The target was a DUF302 domain-containing protein from Betaproteobacteria, and the sequence used may represent a single domain of it.

Target sequence: MTVVEANSNDGIVTLRSAYAFTETVEHLSAALTSHGATLFATIDHQAAAASVGLEMPPTTLIIFGNPKIGTPVMVERPLVALDLPSKVLVSEAAPGAVIVSFNSANYLRRRHSIPSKLAATLSPLEKLLEAAVAH

Starting minibinder, 86 residues: SEEEKAMFEFFLEIFKGLTEYYAEKYGKPGKDSKKIADKVMKAFMKAEGNPDARLDVIDEGTKLIKEGKISEKDMLKAMEKAEKEQ

Folding the sequences together gives this model.
Amino acid sequence: MTVVEANSNDGIVTLRSAYAFTETVEHLSAALTSHGATLFATIDHQAAAASVGLEMPPTTLIIFGNPKIGTPVMVERPLVALDLPSKVLVSEAAPGAVIVSFNSANYLRRRHSIPSKLAATLSPLEKLLEAAVAH
Amino acid sequence: SEEEKAMFEFFLEIFKGLTEYYAEKYGKPGKDSKKIADKVMKAFMKAEGNPDARLDVIDEGTKLIKEGKISEKDMLKAMEKAEKEQ
């Protein structure tokens, strides 16, 4: 049984993935590219820690976006560029407990005072990420 | 297919948000608004399976709204008609 959980009170949405760690990264990457996103960077925090002799559980940050979607928001609120392109984090804090985390559209709207109608263009991304990690 | 419907709804929701934002901000209806809105939605439907093309149509549609050539009402009606055909 797979449980999808969302926690948006502190601005971070956290979802439990139905898939193993590597599969979760692959499913997210495929969903994003199939919807026109460029994957700008993938940051493997576990590998980075290992490169300096430190251990941590699997933790990968995917940085992605499409300027056709993000540019109207940044033109209206230039400082939102601190938080764009969008980011999604995949982590496995305990074996078999793969978690997907990202900043909610509402958090970005509040932080940057984005006009409500414009901020609504960020909501489809949340639904896409949820679908990508559910059965 | 359910995948095609989900992709349609994903991009349409983005388009609706931009439409409402720019129509509220600029607020001018054009003379040929309904005809132009229908043409934009025809291009949107034709771009099925091509995310970049759909985003280009959205950009063009919002540009036309900013220029006062499409009203919010006519754009939303064209979207509703397309949803029924999906």

The site was mostly helical. It included target residue H35, a stretch spanning K68, I69, P72 and E76, and another running from P115 to L128. The binder met it with helices 1 and 3. Every binding outcome came from a computed assessment of a predicted structure, and nothing was measured. Each round made one edit to the template, the best design up to that point.

## Round 1: Y21T

Y21T, in helix 1, was expected to hurt. The tyrosine had hydrogen-bonded to target E76 and lain against P115, K117 and L118. With threonine, the binder could not be placed reliably, perhaps because so short a side chain could not span that patch.

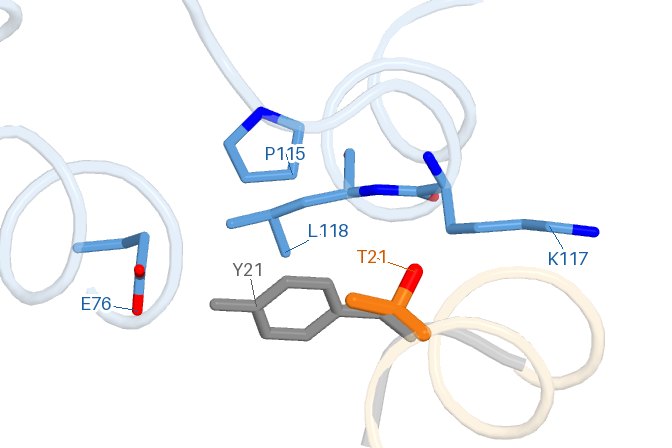
Y21T laid onto the earlier pose, with the old side chain in gray, the new one in orange, and target E76, P115, K117 and L118 in blue. Only one of the repeated predictions is pictured each time, with dashes for its possible hydrogen bonds; the discussion ignores those that don't recur across predictions.

## Round 2: D52R

Little change was predicted for D52R in helix 3, and the template was kept. D52 had formed a backbone hydrogen bond with target K68. The variant's pose was uncertain, so its contacts could not explain why the charge reversal was tolerated.

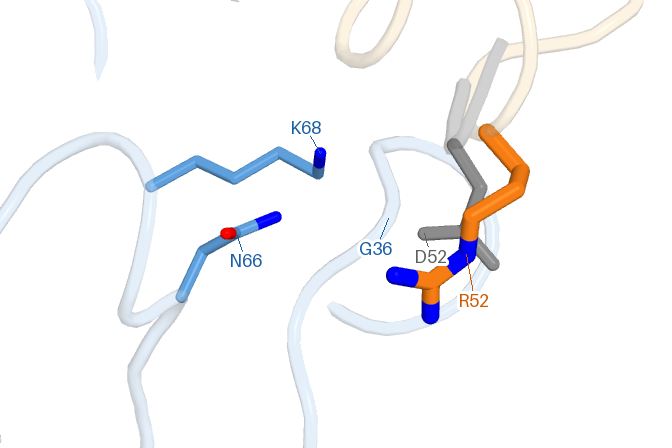
D52R with target G36, N66 and K68.

## Round 3: M7E

M7E, in helix 1, was computed to be neutral and was not adopted. Methionine had rested against target H35, which glutamate only grazed, and binder L18 lost contact with target P72. Neither loss appeared to matter much here.

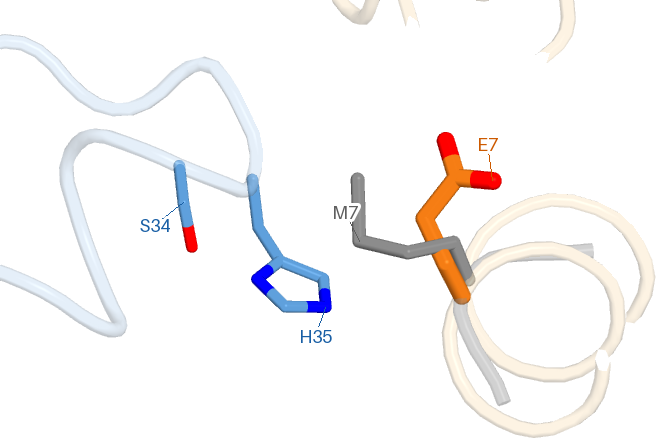
M7E with target S34 and H35.

## Round 4: A23G

A23G was expected to help greatly, and the variant became the template. Neither alanine nor glycine at this helix 1 position touched the target consistently, so the contacts did not explain the gain.

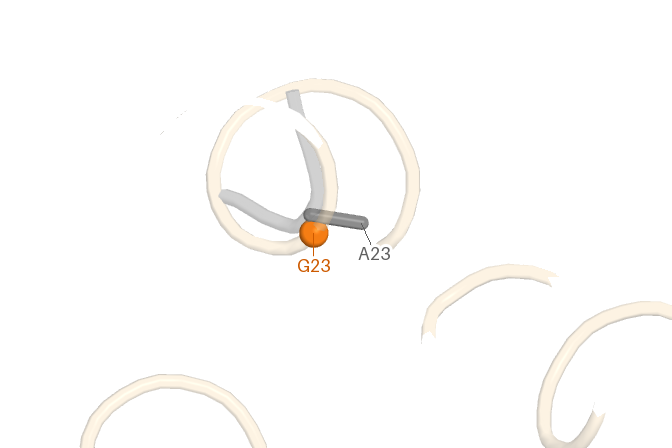
A23G, with no target residue near enough to draw.

## Round 5: E13R

The predictions had E13R, in helix 1, hurting badly. Glutamate had lain against target P124 and formed a salt bridge with K127, whereas the variant had no dependable pose. Placing a positive charge beside that lysine probably turned attraction into repulsion.

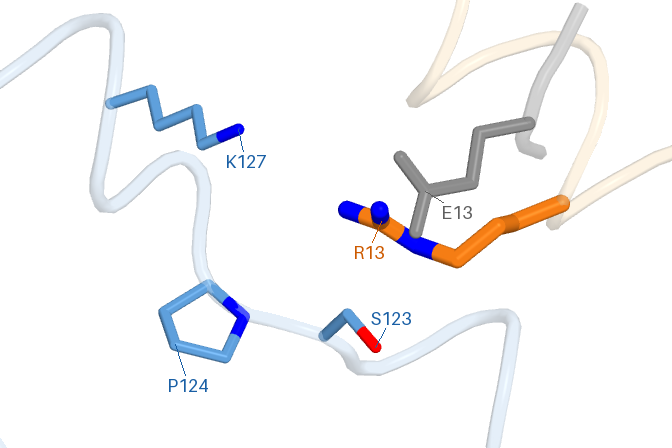
E13R with target S123, P124 and K127.

## Round 6: I36H

I36H was expected to make little difference and was set aside. This helix 2 position made no lasting target contact with either side chain. Elsewhere, binder L55 lost its packing against target K68 at no evident cost.

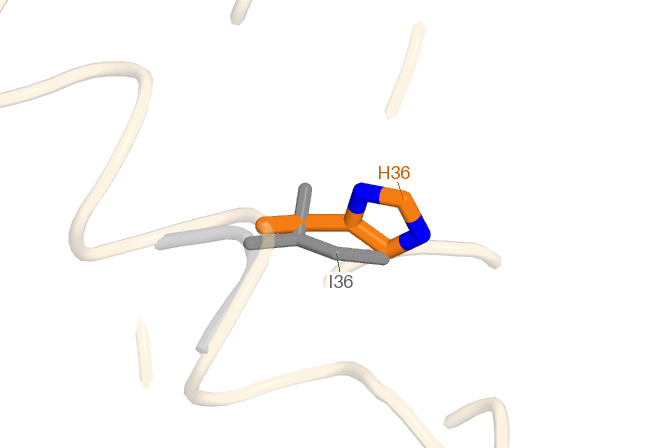
I36H, with no target residue in drawing range.

## Round 7: D56N

In helix 3, D56N left predicted binding about level, so the template stood. A hydrogen bond to target K68 replaced the salt bridge, suggesting that the charge was dispensable. Binder Y21 and L55 also stopped packing against target K117 and K68, respectively.

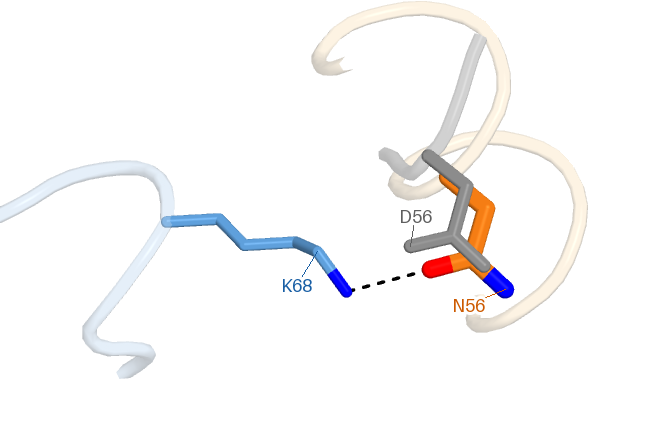
D56N with target K68.

## Round 8: A6E

A6E, in helix 1, was expected to help and joined A23G in the template. Alanine had made no steady target contact, while glutamate both packed against target H35 and hydrogen-bonded to it. The longer side chain probably supplied the reach, and its carboxylate a suitable acceptor for the histidine ring's NH.

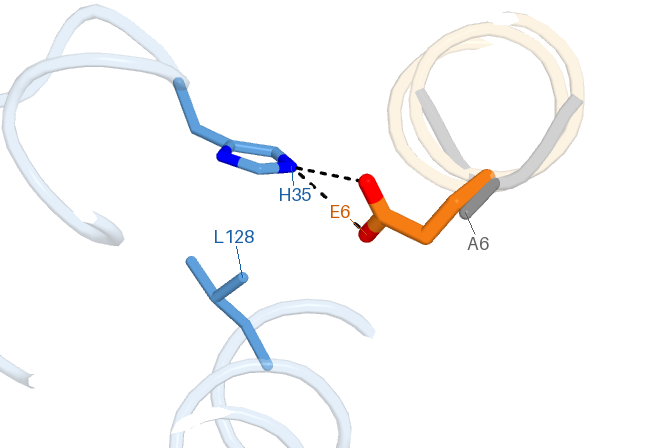
A6E with target H35 and L128.

## Round 9: Y21P

Y21P was predicted to hurt severely. Proline kept none of the tyrosine's contacts with target E76, P115, K117 and L118 and, lacking a backbone NH, may also have distorted helix 1. Binder K25 lost its salt bridge to target E76, and binder E6 and P51 no longer packed against target H35. A new salt bridge from binder E72 to target K117 did not compensate.

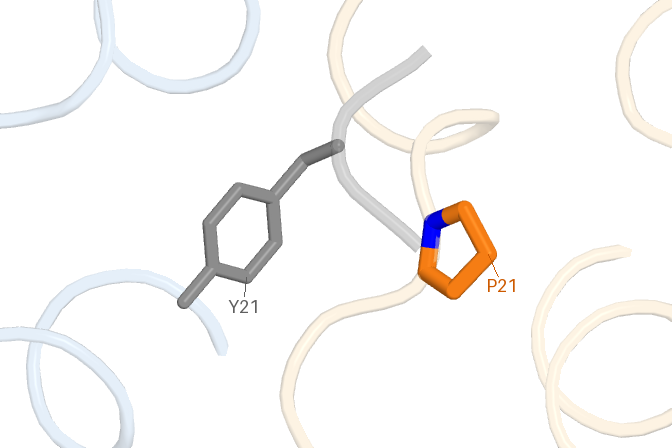
Y21P, with the old binder laid onto the new pose and no target residue close enough to draw.

## Round 10: F10L

F10L, in helix 1, was expected to hurt a great deal. The phenylalanine ring had sat among target H35, P124, L125 and L128. No reliable pose emerged with leucine, which is also hydrophobic but may have lacked the breadth to cover this surface.

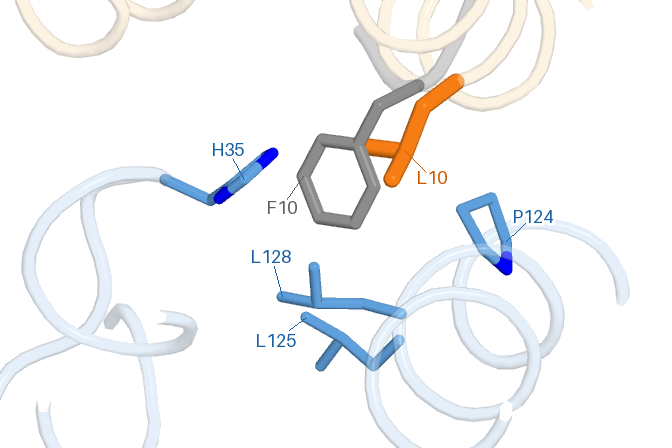
F10L with target H35, P124, L125 and L128.

## Round 11: E6Y

Predicted binding was badly hurt by E6Y. Tyrosine still lay against target H35 and also reached L128, but the hydrogen bond to H35 was gone. That polar link seemed to be worth more than the added packing.

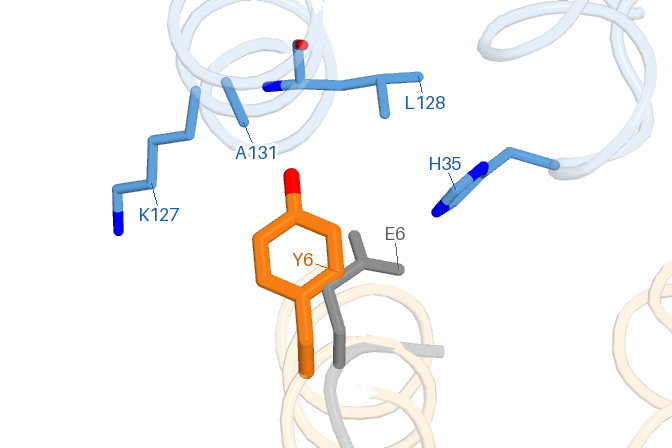
E6Y with target H35, K127, L128 and A131.

## Round 12: L55V

L55V, in helix 3, was expected to hurt. Leucine had touched target K68 and I69, whereas the shorter valine reached only K68. Binder E13 also lost its salt bridge to target K127, and either loss could have contributed. New contacts from binder Y22, P51 and D59 to target P72, S34 and K68, respectively, did not make up the difference.

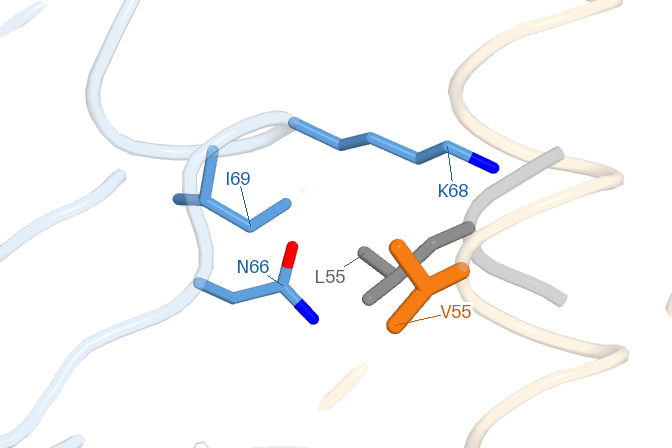
L55V with target N66, K68 and I69.

## Round 13: F11A

In helix 1, F11A was computed to hurt heavily. Phenylalanine had leaned on target H35, and with only a methyl group left, the binder's placement became uncertain. The ring may have supported that contact, the binder's own fold, or both.

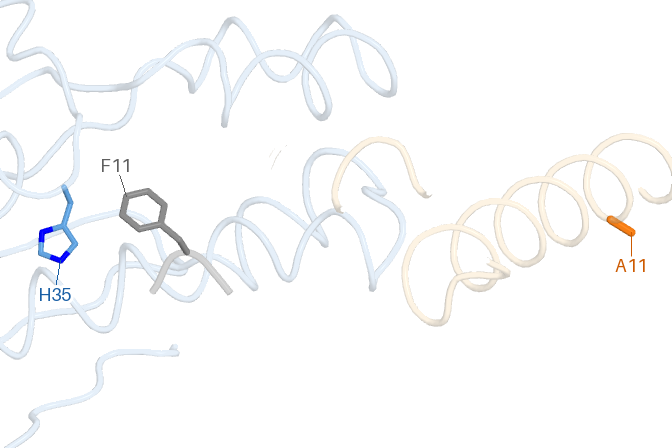
F11A laid onto the earlier pose, with target H35.

## Round 14: D56Y

D56Y was expected neither to help nor to hurt, and was not carried forward. Tyrosine only brushed target K68, but binder D59 took over the salt bridge. As with D56N, the position did not appear to need an acid.

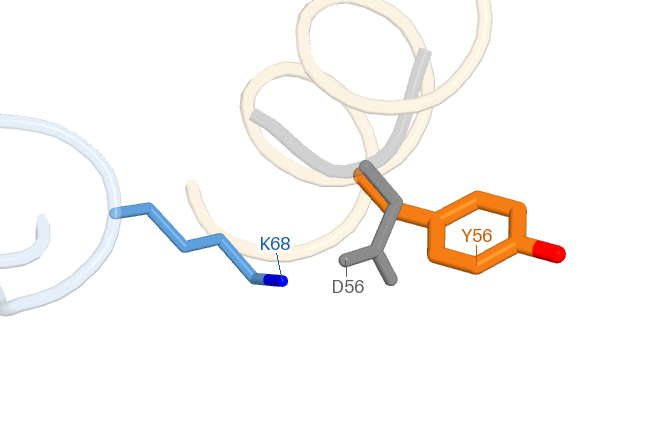
D56Y with target K68.

## Round 15: F10Y

Predicted binding held about steady with F10Y, and the template retained phenylalanine. Tyrosine preserved the packing against target H35, P124 and L128, though not L125. Taken with F10L, this suggested that the position needed an aromatic ring and could accommodate a hydroxyl.

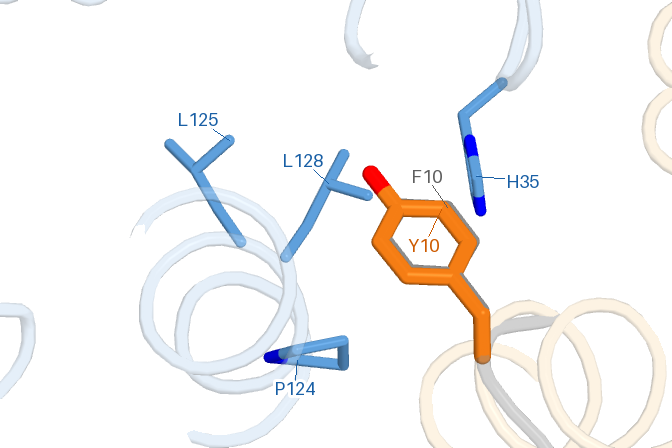
F10Y with target H35, P124, L125 and L128.

## Round 16: L18F

L18F, in helix 1, was expected to help and entered the template. Leucine had contacted target P72 and T121, and phenylalanine kept both while extending to I69 and L118. The larger ring probably filled this mostly nonpolar patch more completely.

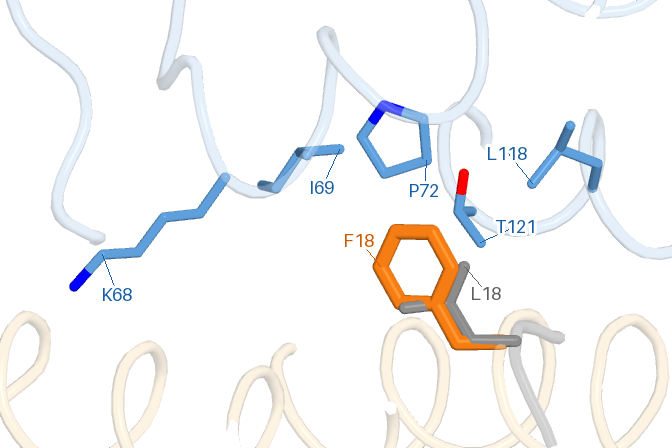
L18F with target K68, I69, P72, L118 and T121.

## Round 17: Y21F

Y21F was predicted to hurt sharply. The ring still lay against target E76, P115, K117 and L118, but without the hydroxyl its hydrogen bond to E76 disappeared. Binder E6 also lost its hydrogen bond to target H35. Together with the threonine and proline results, this pointed to a need for a hydroxyl held at the reach of a full ring.

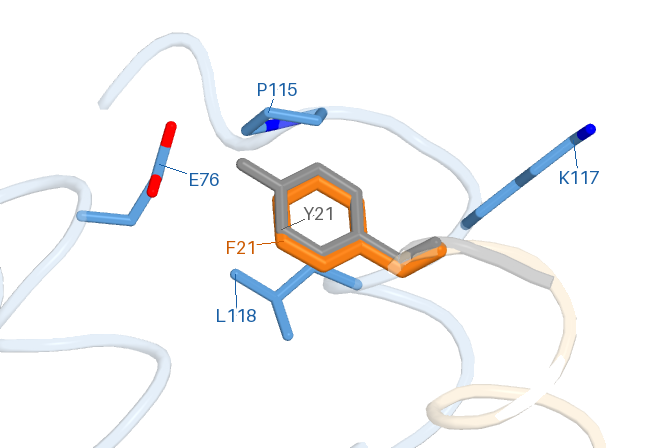
Y21F with target E76, P115, K117 and L118.

## The final design and the target's preferences

The best design was A6E+L18F+A23G. It was predicted to bind far better than the starting design, and its interface was modelled with confidence.

Final sequence: SEEEKEMFEFFLEIFKGFTEYYGEKYGKPGKDSKKIADKVMKAFMKAEGNPDARLDVIDEGTKLIKEGKISEKDMLKAMEKAEKEQ

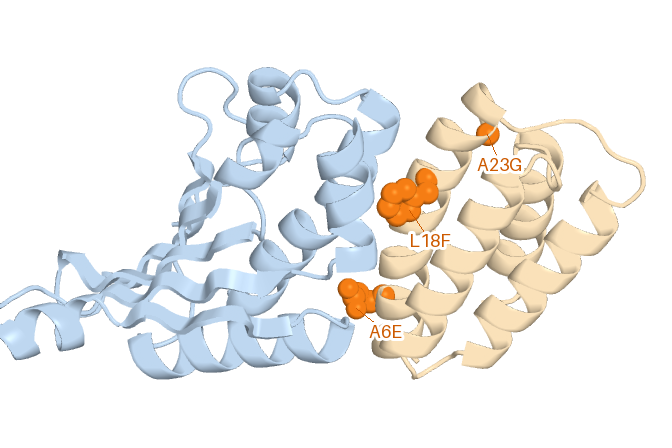
The final complex, with the target in pale blue, the binder in pale orange, and the side chains changed by A6E+L18F+A23G as orange spheres.

The predictions favored an interface carried mainly by aromatic side chains on binder helix 1. These were phenylalanine or tyrosine at position 10 against target H35, P124 and L128, phenylalanine at 11 beside target H35, and phenylalanine at 18 across target I69, P72, L118 and T121. Position 21 called for tyrosine, which combined packing with a hydrogen bond to target E76.

Glutamate was preferred at binder positions 6 and 13, partnering target H35 and K127, respectively. On helix 3, leucine at 55 was favored over valine, possibly for its reach to target I69. Glycine at binder position 23 was strongly favored for reasons the contacts did not reveal, while positions 7, 36, 52 and 56 tolerated the edits tried.

The predictions argued against removing the rings at binder positions 10 and 11, putting a positive charge at 13, trading the hydrogen bond at 6 for bulk, or replacing Y21, even with phenylalanine.